Scientist: How does the starting design, an antibody Fv, sit on its target, an HTH domain-containing protein from Bacteroidaceae?

The target is: MNTLVQLHRILELHQLIRSERTGHYTDLAAKLHVSVRTISNYFDELREMGAKIGFDELHTTYYYKNGFDMVYRFEIKVSSTEDNMLREEPTRISDG

The starting design is: VH: EVQLQESGAELMKPGASVKISCKATGYDIASFWTEWIKQRPGHSLEWIGEILKSENEEYYNEKVKGKVTFTADASSNTAYMQLSSLTSEDSAVYYCARNDLGSAYWGQGTTLTVSS VL: DIELTQSPATLSVTPGDSVSLSCRASQSVNNYLHWYQQKSHESPRLLIKYASTLMSGIPSRFSGSGSGTDFTLSINSVETEDFGVYFCQQSHSSVYTFGGGTKLDIK

Computed backbone of the complex, before any changes:
Amino acid sequence: MNTLVQLHRILELHQLIRSERTGHYTDLAAKLHVSVRTISNYFDELREMGAKIGFDELHTTYYYKNGFDMVYRFEIKVSSTEDNMLREEPTRISDG
Amino acid sequence: EVQLQESGAELMKPGASVKISCKATGYDIASFWTEWIKQRPGHSLEWIGEILKSENEEYYNEKVKGKVTFTADASSNTAYMQLSSLTSEDSAVYYCARNDLGSAYWGQGTTLTVSS
Amino acid sequence: DIELTQSPATLSVTPGDSVSLSCRASQSVNNYLHWYQQKSHESPRLLIKYASTLMSGIPSRFSGSGSGTDFTLSINSVETEDFGVYFCQQSHSSVYTFGGGTKLDIK
């Protein structure tokens, strides 16, 4: 498993929590194709980053109790002769 | 039915300690955030902090550093807030609230009076 | 800490008037802004969560709007039961804060 796959899964989990469409841990494990233990580890990672996470019993979803947001910006550039001649400025954002 | 019942009014002397209880009915208190809020007479509401026992998460307002301790007891389904080294500045009504997409469930408030 | 400034401090109205209460944050709280009503000798009552979501059991004459730093609680056709103090509260930061309140009085 490489770092890009883990980052993608954590970002996907983040968006599910943010959009309030998670279900229980077991539903998340199914959605992200990981174990329940891996979901628990991802929640711990998010909490270490400053997230406060609650659970809504009525809608069966986790949610951010605080204004936590995780923004990653990176550019994956696939060179082509036409496109590269027209664009020169990649965007970069630090993790966090 | 979700309900929070706080302990009764307290009359305390400066320098003492007090423990305010918040008993939950209709839900497991360890599974939800419990908020603690202070309101001095004629003042706005002041957030003291919060506890989520199931995840061992506690957060305290910096203004109450060293004065306040949160605990929760799953067997009695009760959250507690202990205030130490009481002064007249601690005279207030203290609320507990369950945070579940907002704080919709509140205790009735515990009036604490600190006087010599 | 994020400061919340409510205005006006007191608003005197006649039942049937429509009013707007302002809450301004010292920095963006996105939509993590909530409105409470408190009547004398009572616990606060949550009216609006997340800027604009009306709580179940709250009359539809209450509404909330805004995002970022500027928020408004509106009451269409105030009723006598609406008099009391209104607080905004933000949950965007790890330290939650309340505004100073707006007292809604009968004229």

Colleague: All structures and binding outcomes here come from computation, not measurement. Numbering is sequential along each chain, without an antibody scheme.

The loops gather around target Lys52 and Lys65. Heavy-chain Glu50 forms salt bridges with both, while heavy-chain Glu35, heavy-chain Trp33 and light-chain Tyr96 also meet Lys65. To one side, heavy-chain Leu101 rests against target Asp56 and Tyr63. To the other, the light chain contacts target Asn66 and Gly67.

Scientist: What does heavy-chain L52Q + light-chain H92F + light-chain S94P do?

Colleague: Computed binding goes down, so the start remains the working design. Originally, heavy-chain Leu52 grazes target Ile53, and the backbones of light-chain His92 and Ser94 hydrogen-bond to target Gly67 and Lys52, respectively. The variant has no reliable pose. Proline may distort that light-chain backbone, but its effect isn't isolated.

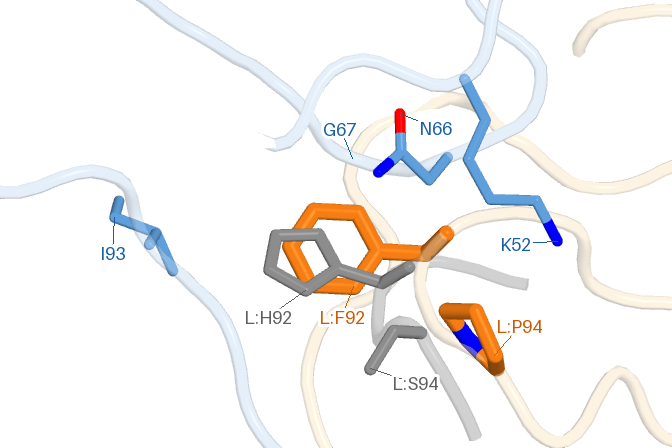
Light-chain H92F + S94P near target Lys52, Asn66, Gly67 and Ile93, with old side chains gray, new ones orange and target residues blue. Each close-up shows one of several predicted models, with close polar atoms joined by dashes; the text counts only contacts that most of the models share.

Scientist: And heavy-chain L101R?

Colleague: It is predicted to be beneficial and gives the new working design. Where leucine in CDR-H3 only leans on target Asp56, the long, positive arginine forms salt bridges with target Glu20 and Asp56, keeping the packing and backbone hydrogen bond to target Tyr63. Complementing this acidic patch probably explains the gain, though heavy-chain Glu57 also picks up a salt bridge with target Arg47.

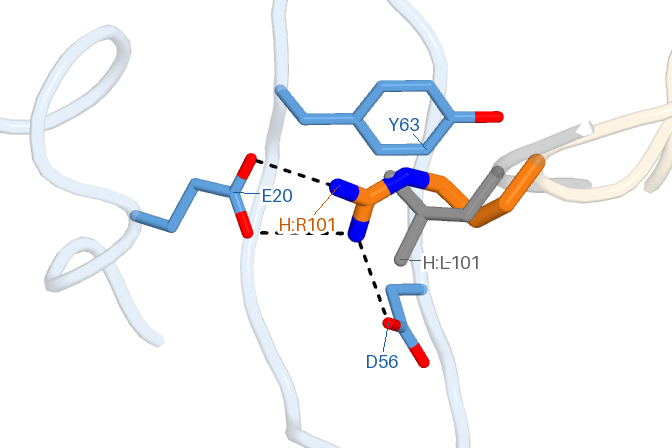
Heavy-chain L101R beside target Glu20, Asp56 and Tyr63.

Scientist: How about light-chain S94L?

Colleague: That is predicted to be neutral and isn't kept. This CDR-L3 residue hydrogen-bonds to target Lys52 through its backbone, which leucine does too. Leucine's added packing against that lysine brings no evident benefit.

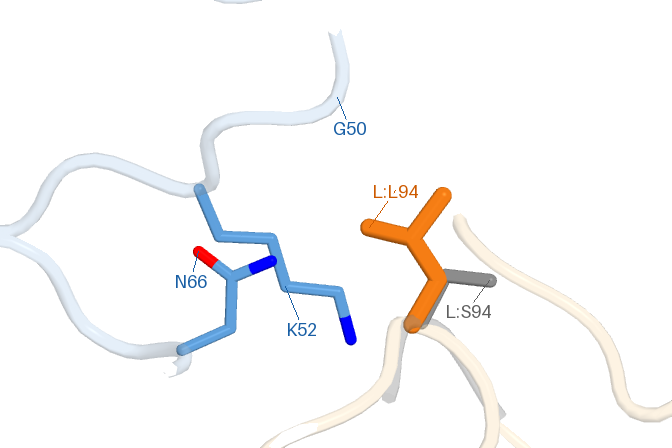
Light-chain S94L beside target Gly50, Lys52 and Asn66.

Scientist: What happens with heavy-chain R101L + light-chain H92Y?

Colleague: Predicted binding is weaker, and the working design stands. Light-chain Tyr92 makes the same contacts with target Gly67 as histidine. Heavy-chain Leu101 still touches target Glu20 and Asp56 but cannot pair with their charges, so the lost salt bridges are the likelier cause.

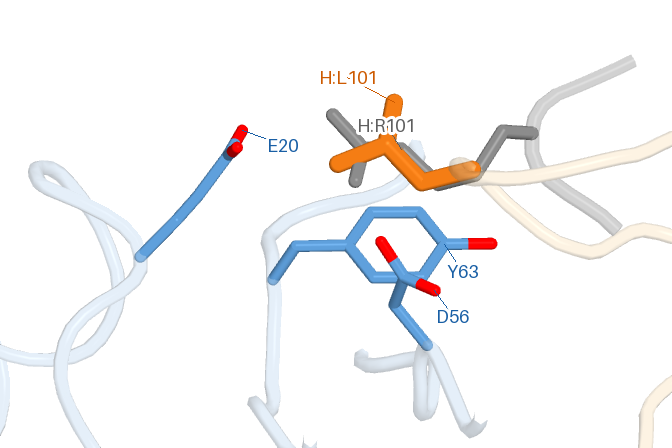
Heavy-chain R101L with target Glu20, Asp56 and Tyr63.

Scientist: And heavy-chain F32W + heavy-chain D100G + light-chain S91A?

Colleague: This is a far poorer predicted binder and is dropped. Beforehand, heavy-chain Phe32 lies against target Glu57, while heavy-chain Asp100 and light-chain Ser91 only brush the target. The variant cannot be placed with confidence, and those modest contacts don't explain so large a loss.

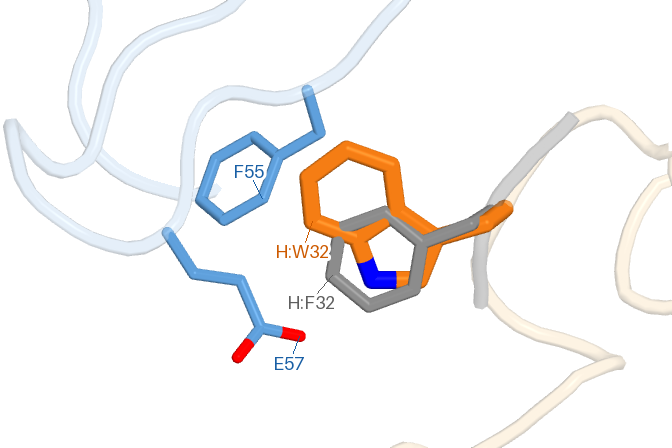
Heavy-chain F32W, overlaid on the earlier design's pose, near target Phe55 and Glu57.

Scientist: What about light-chain Y32N + S94E + Y96F?

Colleague: Computed binding goes down sharply, so none is kept. In the working design, light-chain Tyr32 hydrogen-bonds to the backbone of target Asn66, light-chain Ser94 to target Lys52, and light-chain Tyr96 to target Lys65. No dependable pose emerges afterward. Asparagine's shorter reach and phenylalanine's missing hydroxyl could both contribute.

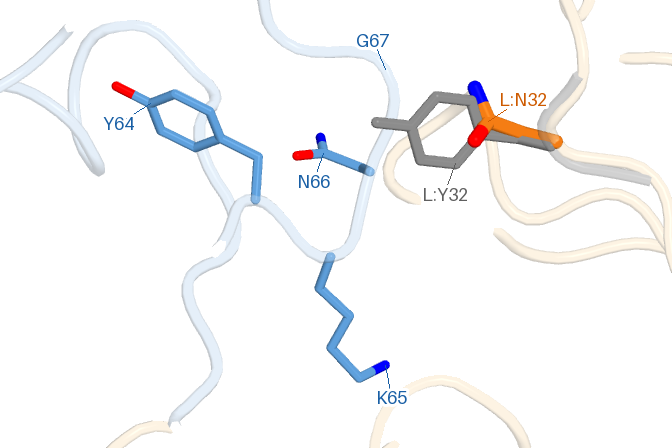
Light-chain Y32N, overlaid on the earlier design's pose, near target Tyr64, Lys65, Asn66 and Gly67.

Scientist: How does heavy-chain R101L + heavy-chain G102S + light-chain Y32R fare?

Colleague: Predicted binding is stronger, and all three mutations enter the working design. Heavy-chain Leu101 gives up the salt bridges but still covers the acidic patch. Heavy-chain Ser102, where glycine has no stable contact, hydrogen-bonds to target Asp56 and His59 and nestles against target Leu58. In CDR-L1, light-chain Arg32 bonds to the backbone of target Tyr64, Lys65 and Asn66, where tyrosine bonds only to Asn66. Arginine's several donors suit a run of backbone carbonyls. The new bonds plausibly outweigh the lost bridges, though no single mutation can take the credit.

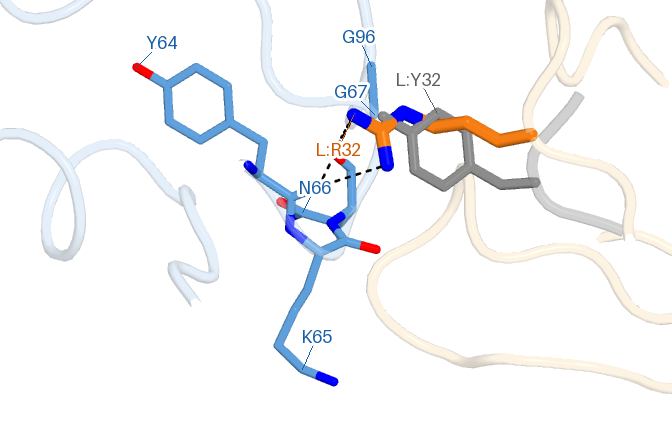
Light-chain Y32R beside target Tyr64, Lys65, Asn66 and Gly67.

Scientist: And heavy-chain R98K + light-chain Y96F?

Colleague: The pair is predicted to be strongly deleterious and is discarded. Heavy-chain Arg98 has a salt bridge with target Glu57 that the shorter lysine doesn't maintain, despite its charge. Light-chain Phe96 touches target Lys65 but loses tyrosine's hydrogen bond to its backbone. Either loss could matter.

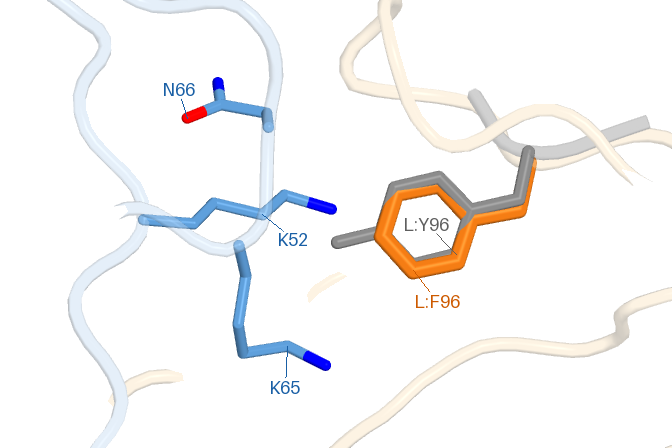
Light-chain Y96F with target Lys52, Lys65 and Asn66.

Scientist: What does light-chain Y96R do alone?

Colleague: Predicted binding is much weaker, so tyrosine stays. There is no trustworthy pose, but arginine would replace the tyrosine bonded to the backbone of target Lys65 with a positive charge near target Lys52 and Lys65. Repulsion may compound the loss of that bond.

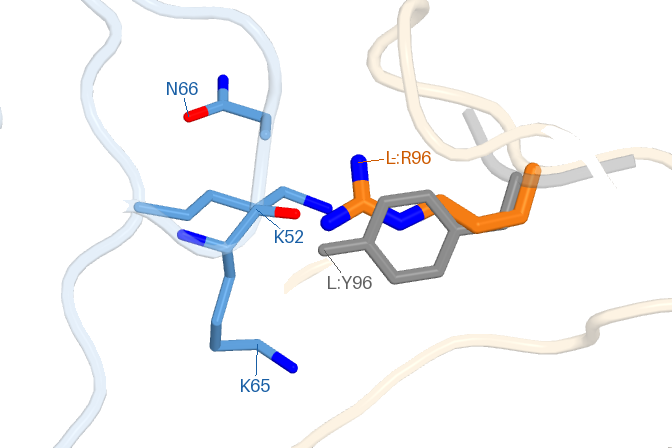
Light-chain Y96R, overlaid on the earlier design's pose, near target Lys52, Lys65 and Asn66.

Scientist: How about heavy-chain W33I + heavy-chain Y59L + light-chain S94D?

Colleague: Computed binding goes down steeply, leaving the working design as it is. Heavy-chain Trp33 normally lies against target Lys65 and hydrogen-bonds to the backbone of target Ile53, while the other two positions contact target Lys52. Isoleucine's side chain cannot supply that bond, but with three mutations and an uncertain pose, this is only a candidate explanation.

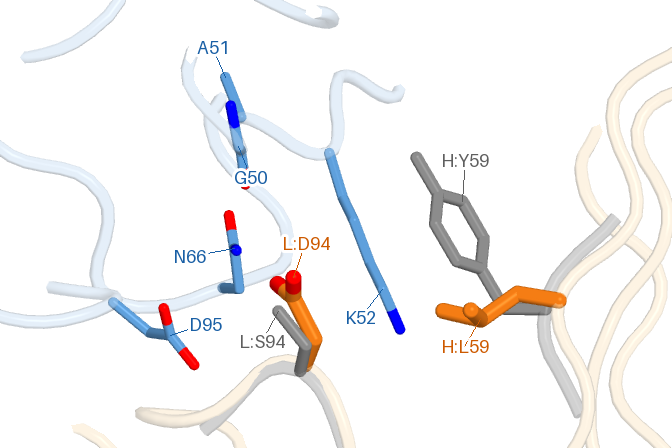
Light-chain S94D + heavy-chain Y59L, overlaid on the earlier design's pose, near target Gly50, Ala51, Lys52 and Asn66.

Scientist: And heavy-chain N99S?

Colleague: Computed binding is about unchanged, and asparagine stays. Both residues hydrogen-bond to target Tyr63 through their backbone, which probably explains the tolerance. Heavy-chain Ser102 loses its contacts with target Leu58 and His59 at no apparent cost.

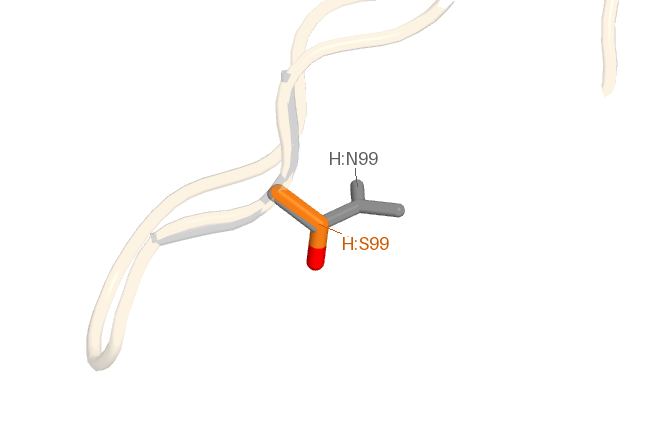
Heavy-chain N99S, with no target residue close enough to be drawn.

Scientist: What comes of heavy-chain E57Q + Y59Q?

Colleague: It is predicted to be neutral and isn't carried forward. In CDR-H2, heavy-chain Gln57 still rests on target Arg47, and heavy-chain Gln59 on target Lys52. These contacts seem to need neither a charge nor a ring.

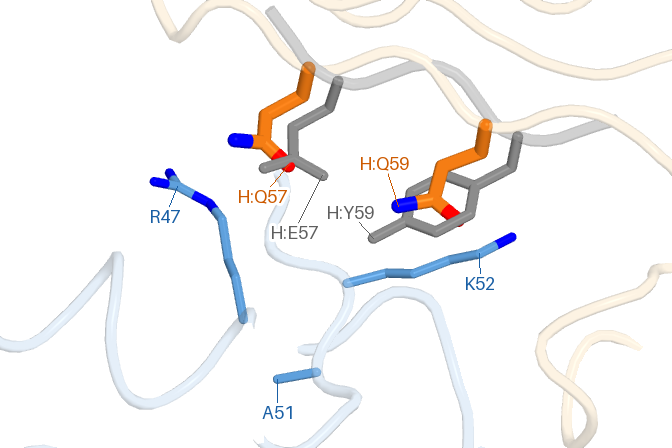
Heavy-chain E57Q + Y59Q beside target Arg47, Ala51 and Lys52.

Scientist: And heavy-chain L101F + light-chain Y50F + light-chain Y96I?

Colleague: That design is a much poorer predicted binder and is set aside. Heavy-chain Phe101 covers the same patch as leucine, but its backbone bond shifts from target Asp56 to Tyr63, and heavy-chain Ser102 also loses its backbone bond to Asp56. Light-chain Phe50 loses a glancing contact, and light-chain Ile96 no longer holds target Lys65. The latter fits the earlier losses at that position, although the CDR-H3 shift may contribute.

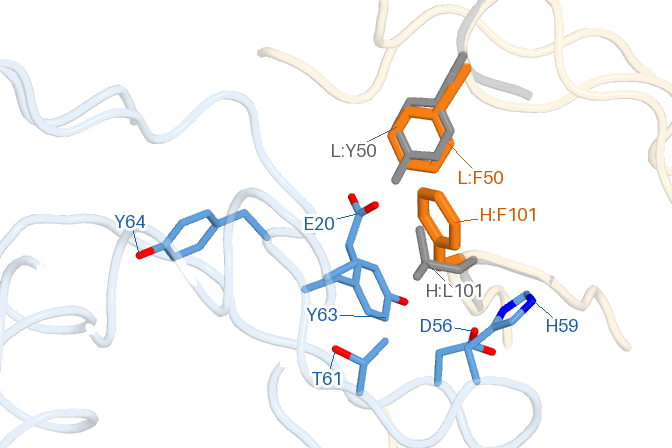
Heavy-chain L101F + light-chain Y50F near target Glu20, Asp56, Tyr63 and Tyr64.

Scientist: What about heavy-chain F32Y + heavy-chain S102G + light-chain R32Y?

Colleague: Predicted binding is far weaker, so the working design holds. Heavy-chain Gly102 loses serine's bonds to target Asp56 and His59, and light-chain Tyr32 keeps only the bond to target Asn66. Heavy-chain Tyr32 just skims target Glu57, where phenylalanine sits against both it and target Phe55. This supports the value of the serine and arginine without separating the three effects.

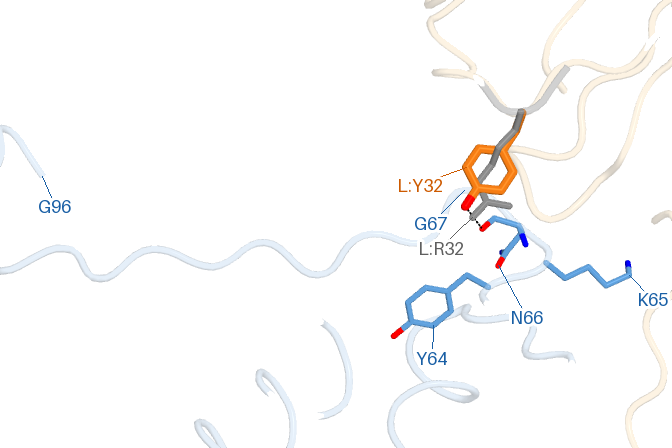
Light-chain R32Y with target Tyr64, Lys65, Asn66 and Gly67.

Scientist: How does heavy-chain E50Q + Y59F + D100N do?

Colleague: It is predicted to be highly deleterious and isn't adopted. Its pose is unresolved. Heavy-chain Asn100 should ease a repulsion with target Asp56, and heavy-chain Phe59 keeps a ring for target Lys52. Heavy-chain Gln50, however, cannot form glutamate's salt bridges with target Lys52 and Lys65, making it the main suspect.

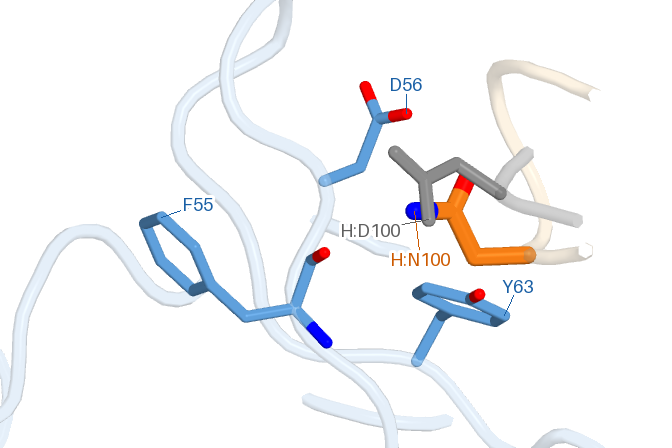
Heavy-chain D100N, overlaid on the earlier design's pose, near target Phe55, Asp56 and Tyr63.

Scientist: And heavy-chain E35R + S102Y?

Colleague: Computed binding goes down a long way, and neither is kept. The first mutation puts a like charge where glutamate pairs with target Lys65. The second puts a bulky ring where serine bonds to target Asp56 and His59. Repulsion and crowding are plausible, but there is no reliable pose to confirm either.

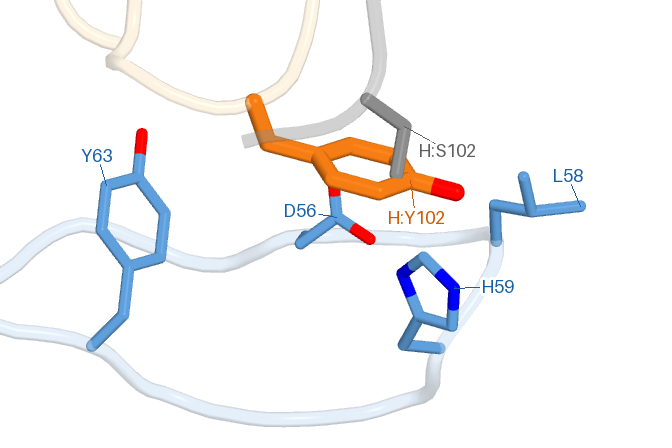
Heavy-chain S102Y, overlaid on the earlier design's pose, near target Asp56, Leu58, His59 and Tyr63.

Scientist: What does light-chain H92Y + V95I do?

Colleague: Computed binding goes up, and both join the working design. Local contacts don't explain it: light-chain Tyr92 keeps histidine's backbone bond and packing with target Gly67, and light-chain Ile95, like valine, has no lasting target contact. The effect may be indirect, since heavy-chain Trp33 gains contact with target Lys52 and heavy-chain Glu57 regains a salt bridge with target Arg47.

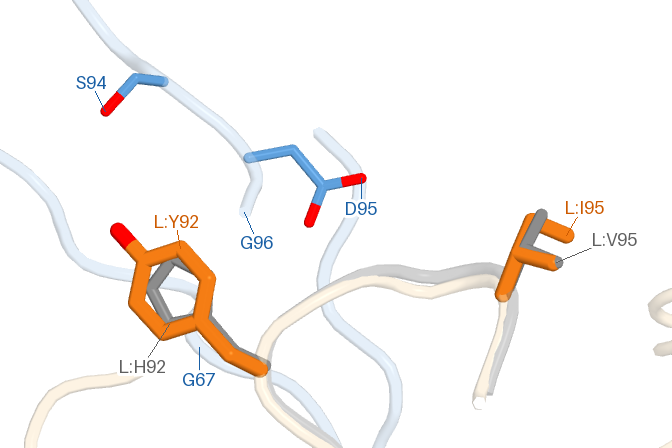
Light-chain H92Y + V95I near target Gly67, Ser94, Asp95 and Gly96.

Scientist: And heavy-chain S102R + light-chain Y50S?

Colleague: It is a far poorer predicted binder and isn't retained. Heavy-chain Arg102 gains salt bridges with target Glu20 and Asp56 but gives up serine's hydrogen bonds, including the backbone one. Light-chain Ser50 loses tyrosine's faint contact with target Tyr63 and Tyr64. Whichever mutation is responsible, the new bridges don't compensate.

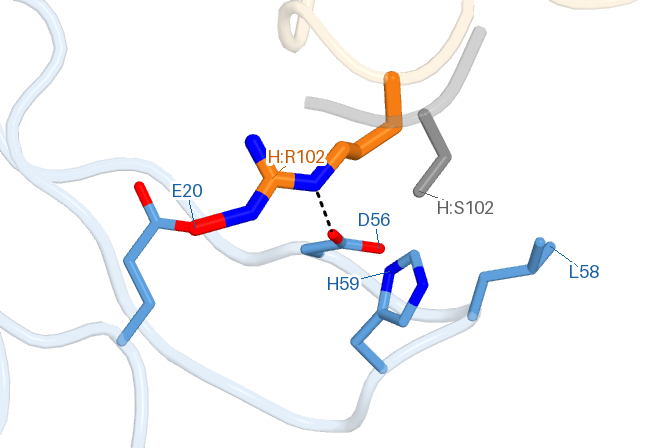
Heavy-chain S102R beside target Glu20, Asp56, Leu58 and His59.

Scientist: Which design is best overall?

Colleague: The one carrying heavy-chain G102S and light-chain Y32R + H92Y + V95I. Its predicted binding is far stronger than the start's, and its interface is confidently modelled.

Its sequence is: VH: EVQLQESGAELMKPGASVKISCKATGYDIASFWTEWIKQRPGHSLEWIGEILKSENEEYYNEKVKGKVTFTADASSNTAYMQLSSLTSEDSAVYYCARNDLSSAYWGQGTTLTVSS VL: DIELTQSPATLSVTPGDSVSLSCRASQSVNNRLHWYQQKSHESPRLLIKYASTLMSGIPSRFSGSGSGTDFTLSINSVETEDFGVYFCQQSYSSIYTFGGGTKLDIK

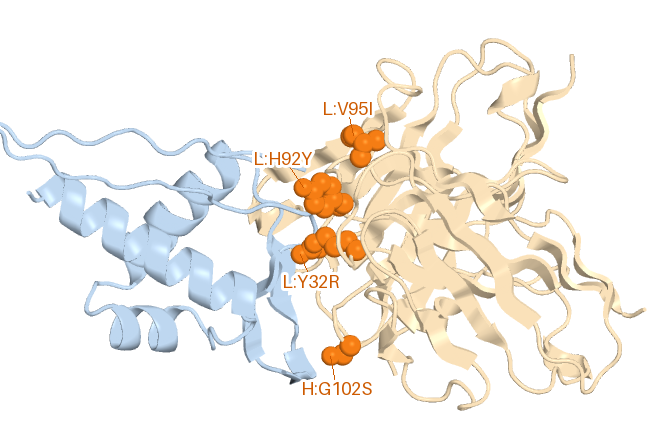
The whole final complex, with the target pale blue, the binder pale orange and side chains that differ from the start as orange spheres.

Scientist: So what does this target want from a binder?

Colleague: Around target Lys52 and Lys65, the predictions favor acids and hydrogen-bonding aromatics: heavy-chain Glu35, Glu50 and Trp33, and light-chain Tyr96. Every design replacing one fares much worse, though only the tyrosine is ever changed alone. They also favor light-chain Arg32 donating bonds to the target backbone at Tyr64 and Asn66, and probably heavy-chain Arg98 opposite target Glu57.

Target Asp56 appears to want a well-placed polar partner, either heavy-chain Arg101 or, in the best design, the small heavy-chain Ser102 beside Leu101. Light-chain Tyr92 and Ile95 are favored as a pair, while heavy-chain positions 57, 59 and 99 and light-chain position 94 tolerate some change.

The predictions argue against positive charge near the target's two lysines, bulk at heavy-chain position 102, and seemingly conservative swaps that remove a hydrogen bond or salt bridge to target Lys65.